# Mutating a minibinder against a pyridoxamine 5'-phosphate oxidase domain

The target is a pyridoxamine 5'-phosphate oxidase N-terminal domain-containing protein from the Terrabacteria group.

Target sequence: MNDVVKFLSENPVQYLATVGRDGKAKCRPFMFCFEKDGRLWFCTNNQKEVYADMQNNPYIEVCVSNAGFAWIRLNDKAVFENNMEVKQACLDNPIVKQQYQSADNPIFEVFYLVEGNATIADFSGNPPRQFEL

Starting binder: RRLEDYDEDFEIILYEKKGEIVIRVIFKTDDGEEEMQPMRFPKSLSLEEILKKAKENVQIFLMEAMDMEPEEFEKLVKRVKERIEKLLEEILS

Co-folded model of the target and the binder:
């Protein structure tokens, strides 16, 4: 878990793929928030296409590479939870606070990942490292 | 002094105040304008350091505030970064 959190935190511009409501793959830039209580947390706005996609099909993939040509993949199920403590922690980021102002903003959503794994791979020839979420 | 750069998709205002470089970026959409929280950097930071931090803030803002396709996101970030760099070169010269 520490290596996963470190990789995601050090590479904030990530890409999150969804299954679109038309059955096709969709992808957009996306950012990891933080780890809390053994869970990887993300936030979003419920008026976005990414939210609608995840409500229809919660299976997603997050991917990012680093400058050393290593990459991480999170292939998991998104679970949305109205968690005010997590929402408040997200607002410590002033950019997130500018978007939502308060944790009780009705468009503000947080989710964590379950039922899958994270893999960290590179071109060393070693097998990918696996982490259960 | 105060420097400005206008693009059809954004405006940049950059000035020095009390030993800080202040950078404002305002994005223009069909629904109006969305301004980033002004970025403030000590003038003692190098151009490279300021630009790196400003680029990251632009990226995070766009990821949070907009619903963009990856190609559109990368092109806009590049254009904003290039315009900030030009203004930083001017004000720090």
């Amino acid at each position: 878990m520490n290596d996963v959190v470190k990789f995601l935190s050090e590479n904030p511009v990530q890409y999150l793929a969804t299954v679109g409501r038309d059955g096709k793959a969709k992808c957009r830039p996306f950012m990891f928030c933080f780890e809390k209580d053994g869970r990887l947390w993300f936030c979003t706005n419920n008026q976005k296409e990414v939210y609608a996609d995840m409500q229809n099909n919660p299976y997603i993939e997050v991917c990012v590479s680093n400058a050393g040509f290593a990459w991480i993949r999170l292939n998991d199920k998104a679970v949305f939870e109205n968690n005010m403590e997590v929402k408040q922690a997200c607002l410590d980021n002033p950019i997130v606070k500018q978007q939502y102002q308060s944790a009780d903003n009705p468009i503000f959503e947080v989710f964590y990942l379950v039922e899958g794994n994270a893999t960290i791979a590179d071109f060393s020839g070693n097998p990918p490292r696996q982490f259960e979420l | 002094r105060r420097l400005e750069d206008y693009d059809e998709d954004f405006e940049i205002i950059l000035y020095e105040k009390k030993g800080e470089i202040v950078i404002r970026v305002i994005f223009k959409t069909d629904d109006g304008e969305e301004e980033m929280q002004p970025m403030r950097f000590p003038k003692s930071l190098s151009l490279e350091e300021i630009l790196k931090k400003a680029k990251e803030n632009v990226q995070i803002f766009l990821m949070e505030a907009m619903d963009m396709e990856p190609e559109e996101f990368e092109k806009l970030v590049k254009r904003v970064k290039e315009r900030i760099e030009k203004l930083l070169e001017e004000i720090l010269s």

Every structure and binding outcome here is computed from a model rather than measured.

## The first helix and adjoining loops

Binder loop residue E69 only grazes target C27 and P29. Is E69I affinity-enhancing, affinity-reducing or neutral? Strongly affinity-reducing, by prediction. No reliable bound pose emerges, a loss that such faint contacts don't explain. The starting design remains the running best.

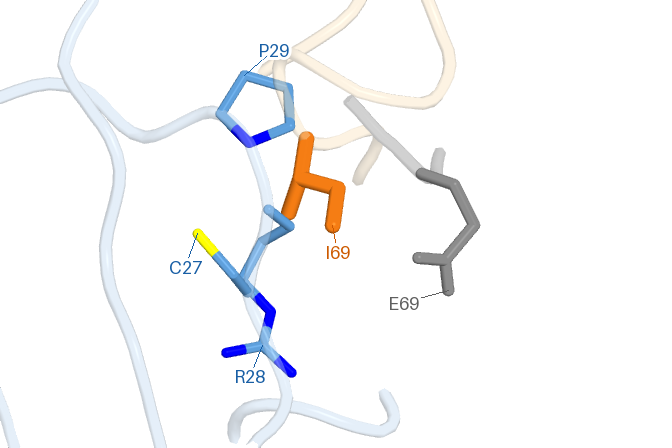
E69I overlaid on the earlier pose near target C27, R28 and P29, with the old side chain gray, the new one orange and the target blue. These views use one predicted model apiece and draw its polar contacts as dashes; the discussion ignores those that don't recur across predictions.

Binder Q37 hydrogen-bonds through the backbone to target Q98, E56 brushes target P12, and I60 rests on target M31 and I95. Do Q37N, E56Y and I60A together reduce affinity? No, they are predicted to raise it. N37 keeps the bond and also packs against Q98, Y56 lies on P12, and A60 retains both partners. Binder F61 shifts from I95 to Q98, and binder D67 gains a salt bridge to target R28. A ring against proline and less bulk at 60 may improve the fit, though no mutation is tested alone. All three are carried forward.

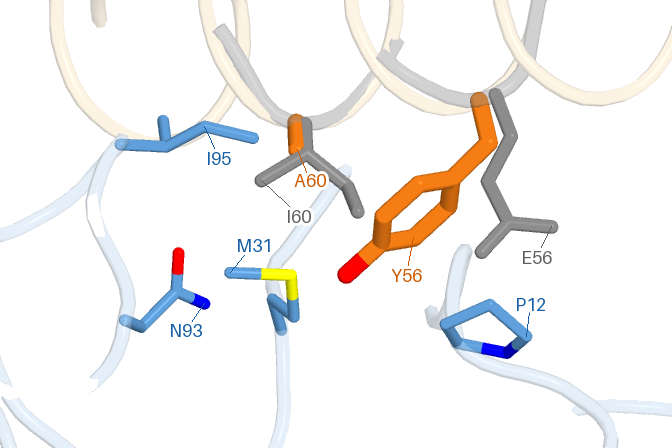
I60A and E56Y with target P12, M31, N93 and I95.

Binder S44 has no lasting target contact, Q59 lies against target V13, and E64 touches target M31, I95 and V96 while making a backbone hydrogen bond to K48. Which direction does binding move with S44T, Q59M and E64Q? Downward, in the model. T44 stays clear, M59 still meets V13, and Q64 trades M31 for target Q99. Losing the charge at 64 may matter, but the cause is unresolved. The running best stands.

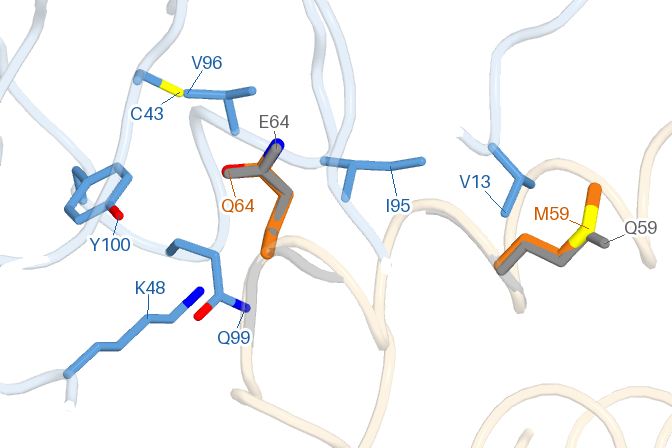
E64Q and Q59M with target V13, K48, I95, V96 and Q99.

Binder F61 leans on target Q98, E64 spans target M31, K48, I95 and V96, and E69 skims target C27. What do F61K, E64R and E69D do to binding? They weaken predicted binding sharply and are dropped. K61 hydrogen-bonds to Q98, R64 keeps the old partners, D69 grazes target P29, and binder A60 loses I95. Added positive charge may suit this largely nonpolar patch poorly.

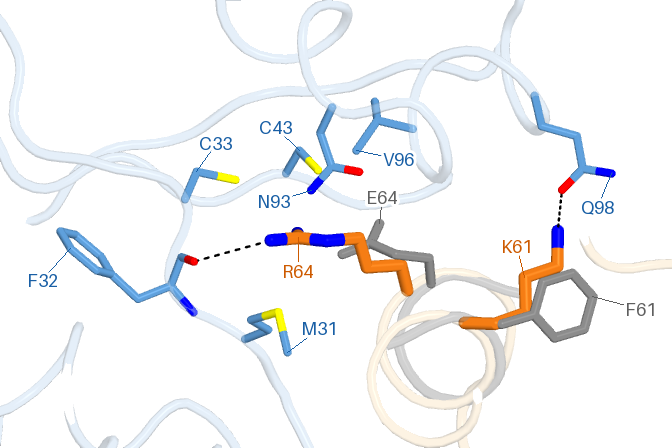
E64R and F61K with target M31, N93, V96 and Q98.

How does F61K look for binding on its own, replacing only the binder ring that lies against target Q98? Very poor: predicted binding deteriorates, and no dependable pose remains. This mutation could therefore account for the previous loss by itself, probably because a flexible, charged lysine cannot replace a flat hydrophobic surface. F61 stays.

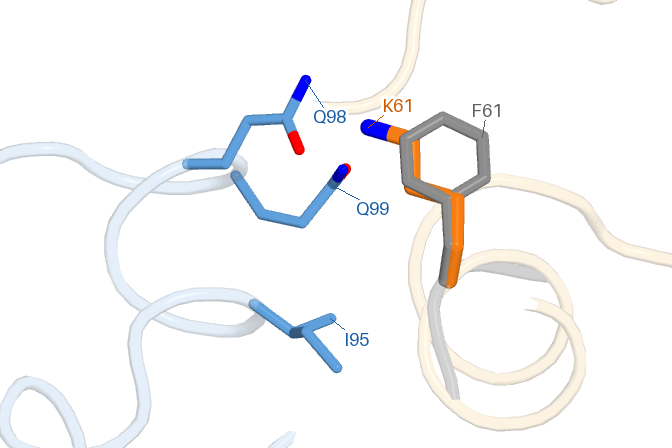
F61K overlaid on the earlier pose beside target I95, Q98 and Q99.

## Across both helices

Binder E64 contacts target M31, K48, I95 and V96, A65 lightly touches target K48 and Q99, and E74 hydrogen-bonds to target Y15. Is the E64P, A65M, E74D candidate affinity-enhancing, affinity-reducing or neutral? Strongly affinity-reducing, as modelled, so it is set aside. Its placement is uncertain. Proline may distort the first helix, and the shorter aspartate may fall short of Y15.

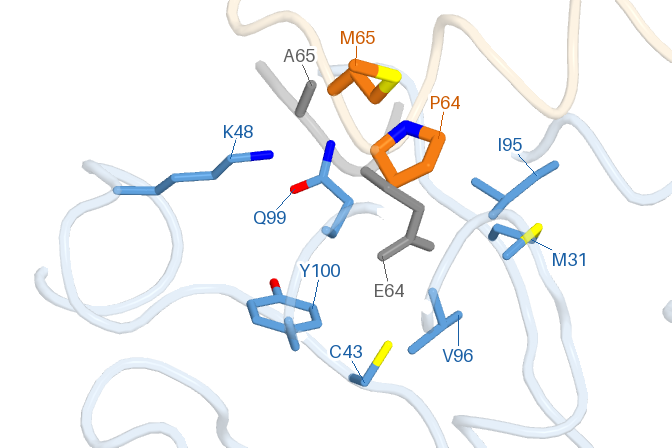
E64P and A65M with target M31, K48, I95, V96 and Q99.

Binder Q59 and F73 both rest on target V13, F73 also covers target P29, and E74 bonds to target Y15. Do Q59E, F73L and E74R reduce affinity? Yes, predicted affinity falls steeply, and the running best is unchanged. The model finds no convincing complex. Possible causes include a charge beside nonpolar V13, a lost ring over P29 and a lost hydrogen-bond acceptor for Y15.

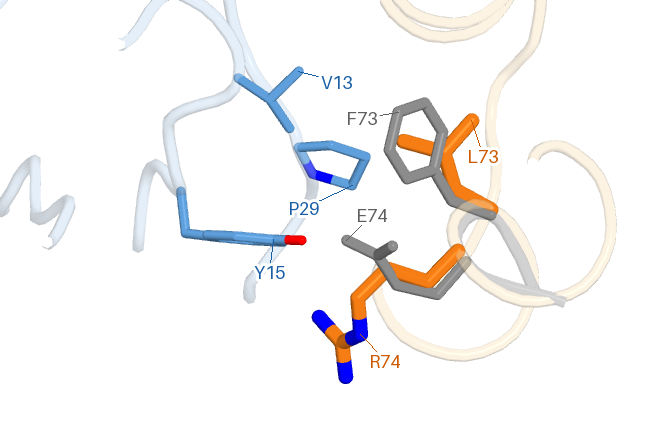
F73L and E74R overlaid on the earlier pose with target V13, Y15 and P29.

## The loop facing target K48 to V50

Binder F61 meets target Q98, and A65 brushes target K48 and Q99. Binder D67 forms a salt bridge with target R28, packs against K48 and V50, and hydrogen-bonds to the backbone of E49 and V50. Which direction does binding move with F61Y, A65S and D67F? Far downward, by prediction, and none is kept. No trustworthy pose results. Phenylalanine cannot make the carboxylate's bonds, although the other mutations may contribute.

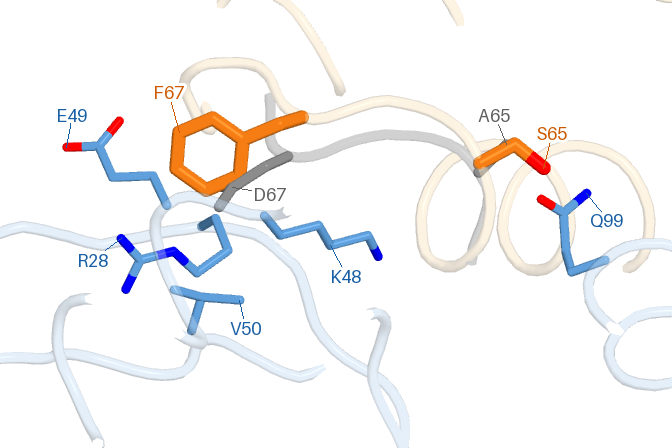
D67F and A65S overlaid on the earlier pose with target R28, K48, E49, V50 and Q99.

Binder Y56 lies on target P12, Q59 on target V13, and D67 engages target R28 and K48 to V50. What do Y56F, Q59H and D67Y do to binding? They greatly weaken computed binding and are discarded. The binder has no well-defined position. Again a ring replaces the acid at 67, suggesting, without isolating, a need for a carboxylate there.

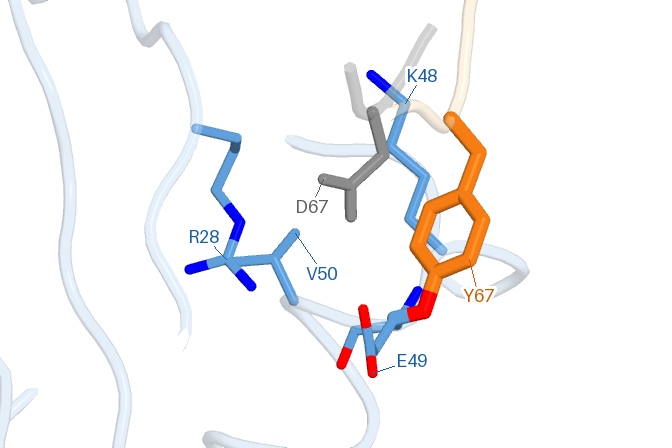
D67Y with target R28, K48, E49 and V50.

Binder D67 pairs with target R28 and bonds to the backbone of target E49 and V50. How does D67E look for binding? Promising: predicted binding improves. E67 gives up the salt bridge but keeps both hydrogen bonds and packs against K48 and E49. Binder N57 now reaches target I95, and binder P70 touches target P29. The longer acid may hold the target backbone while letting the helices settle more comfortably. This becomes the running best.

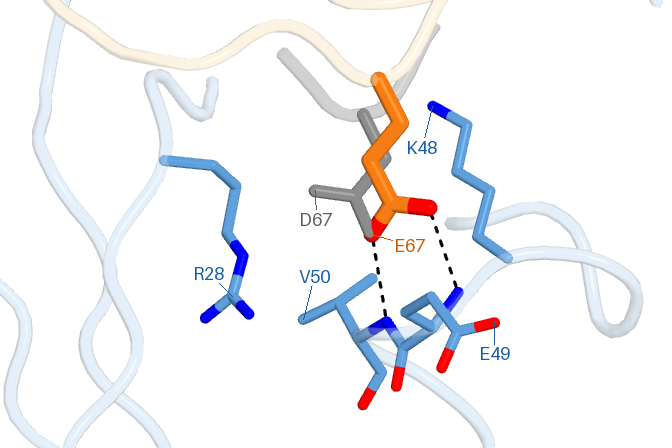
D67E with target R28, K48, E49 and V50.

## Along the helices and the neighboring strand

Binder L47, in the first helix, makes no persistent target contact. Is L47K affinity-enhancing, affinity-reducing or neutral? About neutral, in the model. K47 also stays away from the target, which probably explains the tolerance, although binder P70 loses P29. The mutation is not kept.

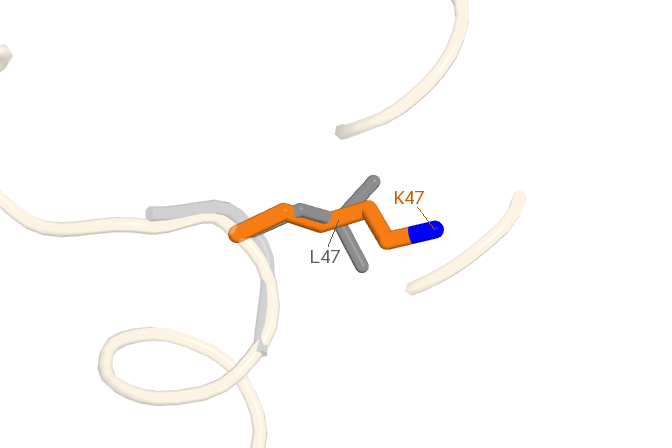
L47K, with no target residue near enough to draw.

Binder E35 makes a backbone hydrogen bond to target Q98. Binder M63 covers target V13, P29, F30 and M31 and makes a backbone bond to K48, while M68 skims target R28 and P29. Do E35T, M63V and M68V reduce affinity? No, predicted affinity stays about as it is. T35 and V68 keep the old contacts, but V63 loses V13 and M31, and binder M66 loses its backbone bond to K48. Binder Y56 gains target V13 and a hydrogen bond to N93, perhaps compensating. The running best stands.

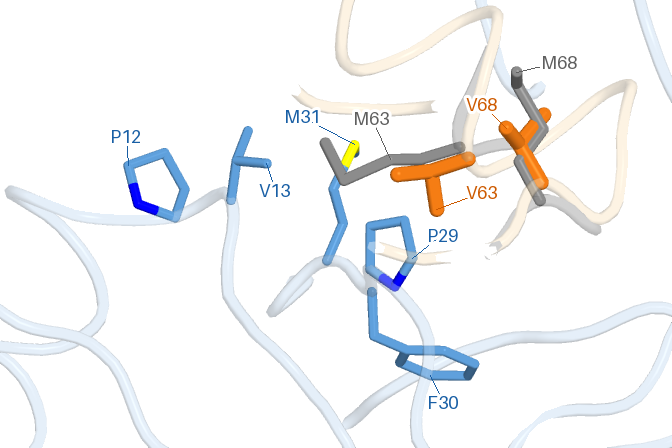
M63V and M68V with target P12, V13, P29, F30 and M31.

Binder A60 sits against target M31 and I95, F61 against target Q98, and M63 against target V13 and P29 to M31. Which direction does binding move with A60F, F61L and M63W? Steeply downward, by prediction, so the candidate is dropped. No credible pose forms. Two large rings may overfill the space around M31, and the ring at 61 is lost too.

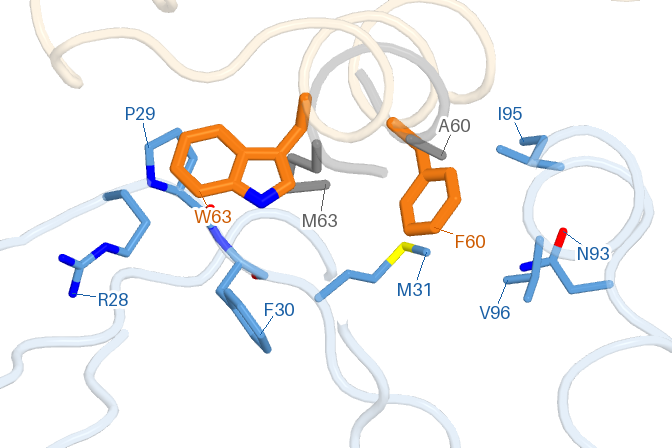
M63W and A60F overlaid on the earlier pose with target P29, F30, M31 and I95.

Binder E35 has its backbone bond to target Q98, P70 nestles against target Y15 and C27 to P29, and E74 bonds to Y15. What do E35W, P70L and E74K do to binding? They weaken modelled binding severely, and none is retained. The pose is unresolved. Leucine may not fit where the compact proline sits, and lysine cannot accept a hydrogen bond from Y15.

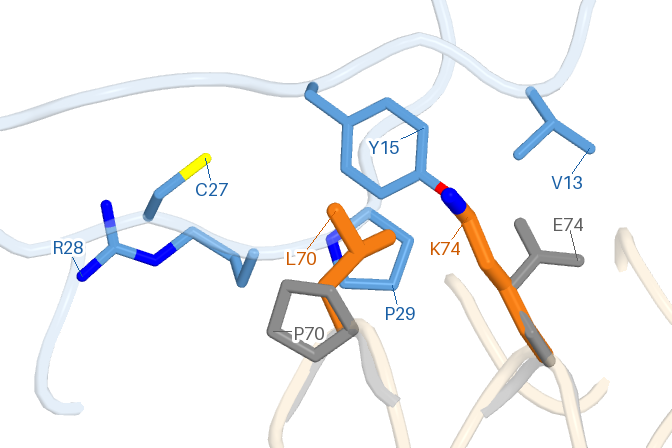
P70L and E74K overlaid on the earlier pose with target Y15, C27, R28 and P29.

Binder Q59 touches target V13, F61 target Q98, and E64 target M31, K48, I95 and V96. How do Q59D, F61L and E64V look for binding? Very poor: predicted binding deteriorates, leaving the running best in place. The model cannot position this candidate reliably. Aspartate and valine both favor helices less than the residues they replace, and the ring at 61 is again missing, so several causes are plausible.

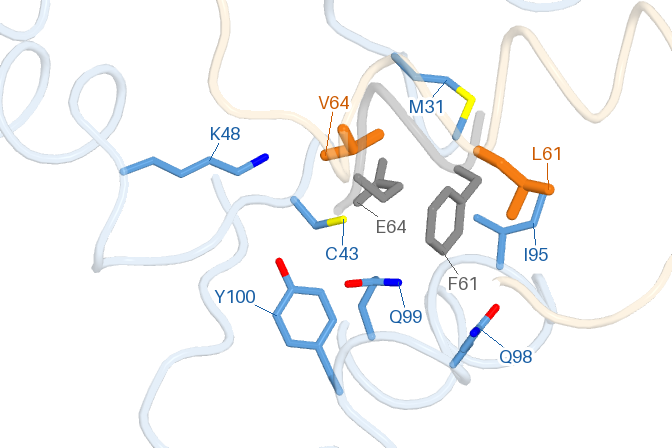
E64V and F61L overlaid on the earlier pose with target M31, K48, I95 and Q98.

Binder E35 makes a backbone bond to target Q98, M63 and M66 do likewise to target K48, and M63 also covers target V13 and P29 to M31. Is the E35A, M63I, M66F candidate affinity-enhancing, affinity-reducing or neutral? Affinity-enhancing, by prediction. All these backbone bonds survive. I63 releases V13 but, unlike valine, holds M31, while binder Y56 gains V13 and a hydrogen bond to target N93. Isoleucine may be a good size for this site, though the gain belongs to the set. All three are carried forward.

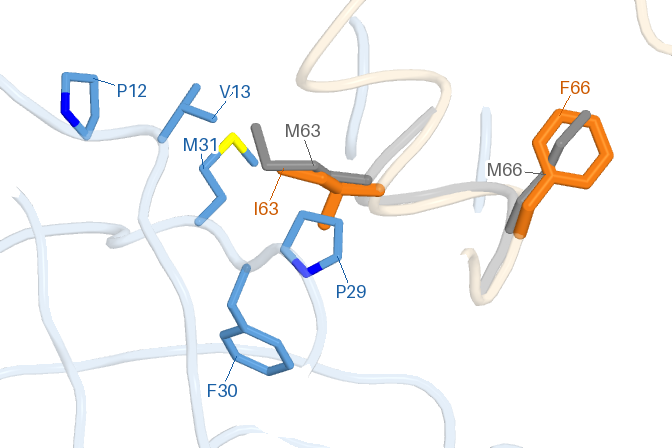
M63I and M66F with target P12, V13, P29, F30 and M31.

## What the target wants

The best design overall carries E35A, Q37N, E56Y, I60A, M63I, M66F and D67E. It is predicted to bind far better than the start, with a confidently modelled interface.

Final binder: RRLEDYDEDFEIILYEKKGEIVIRVIFKTDDGEEAMNPMRFPKSLSLEEILKKAKYNVQAFLIEAFEMEPEEFEKLVKRVKERIEKLLEEILS

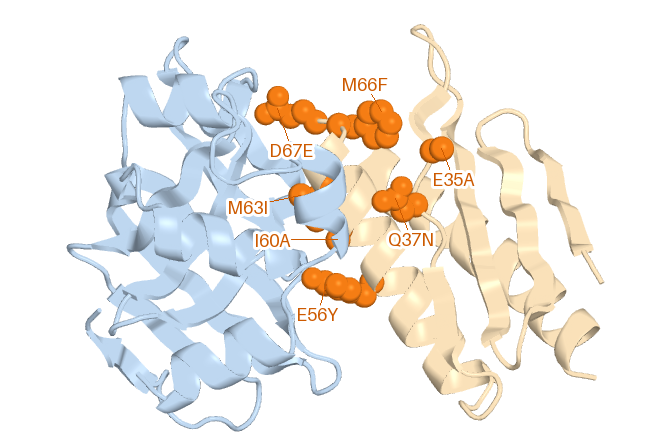
The final complex, with the target pale blue, the binder pale orange and the mutated side chains as orange spheres.

The predictions favor well-fitted packing across target P12, V13, P29 to M31 and I95. The binder supplies tyrosine at 56, a small residue at 60, a medium aliphatic one at 63, and phenylalanine at 61, which also covers target Q98. They favor a carboxylate at 67, preferably glutamate, for the backbone of target E49 and V50. Binder positions 35 and 66 bond through the backbone to target Q98 and K48, and appear to allow other side chains.

The predictions also favor keeping binder Q59 and F73 against V13, E64 against M31 and I95, and P70 and E74 against Y15, though these are only changed in combination. They disfavor lysine at 61 and isoleucine at 69, each tested alone, and less certainly large rings at 60, 63 or 67 and positive charge at 64 or 74.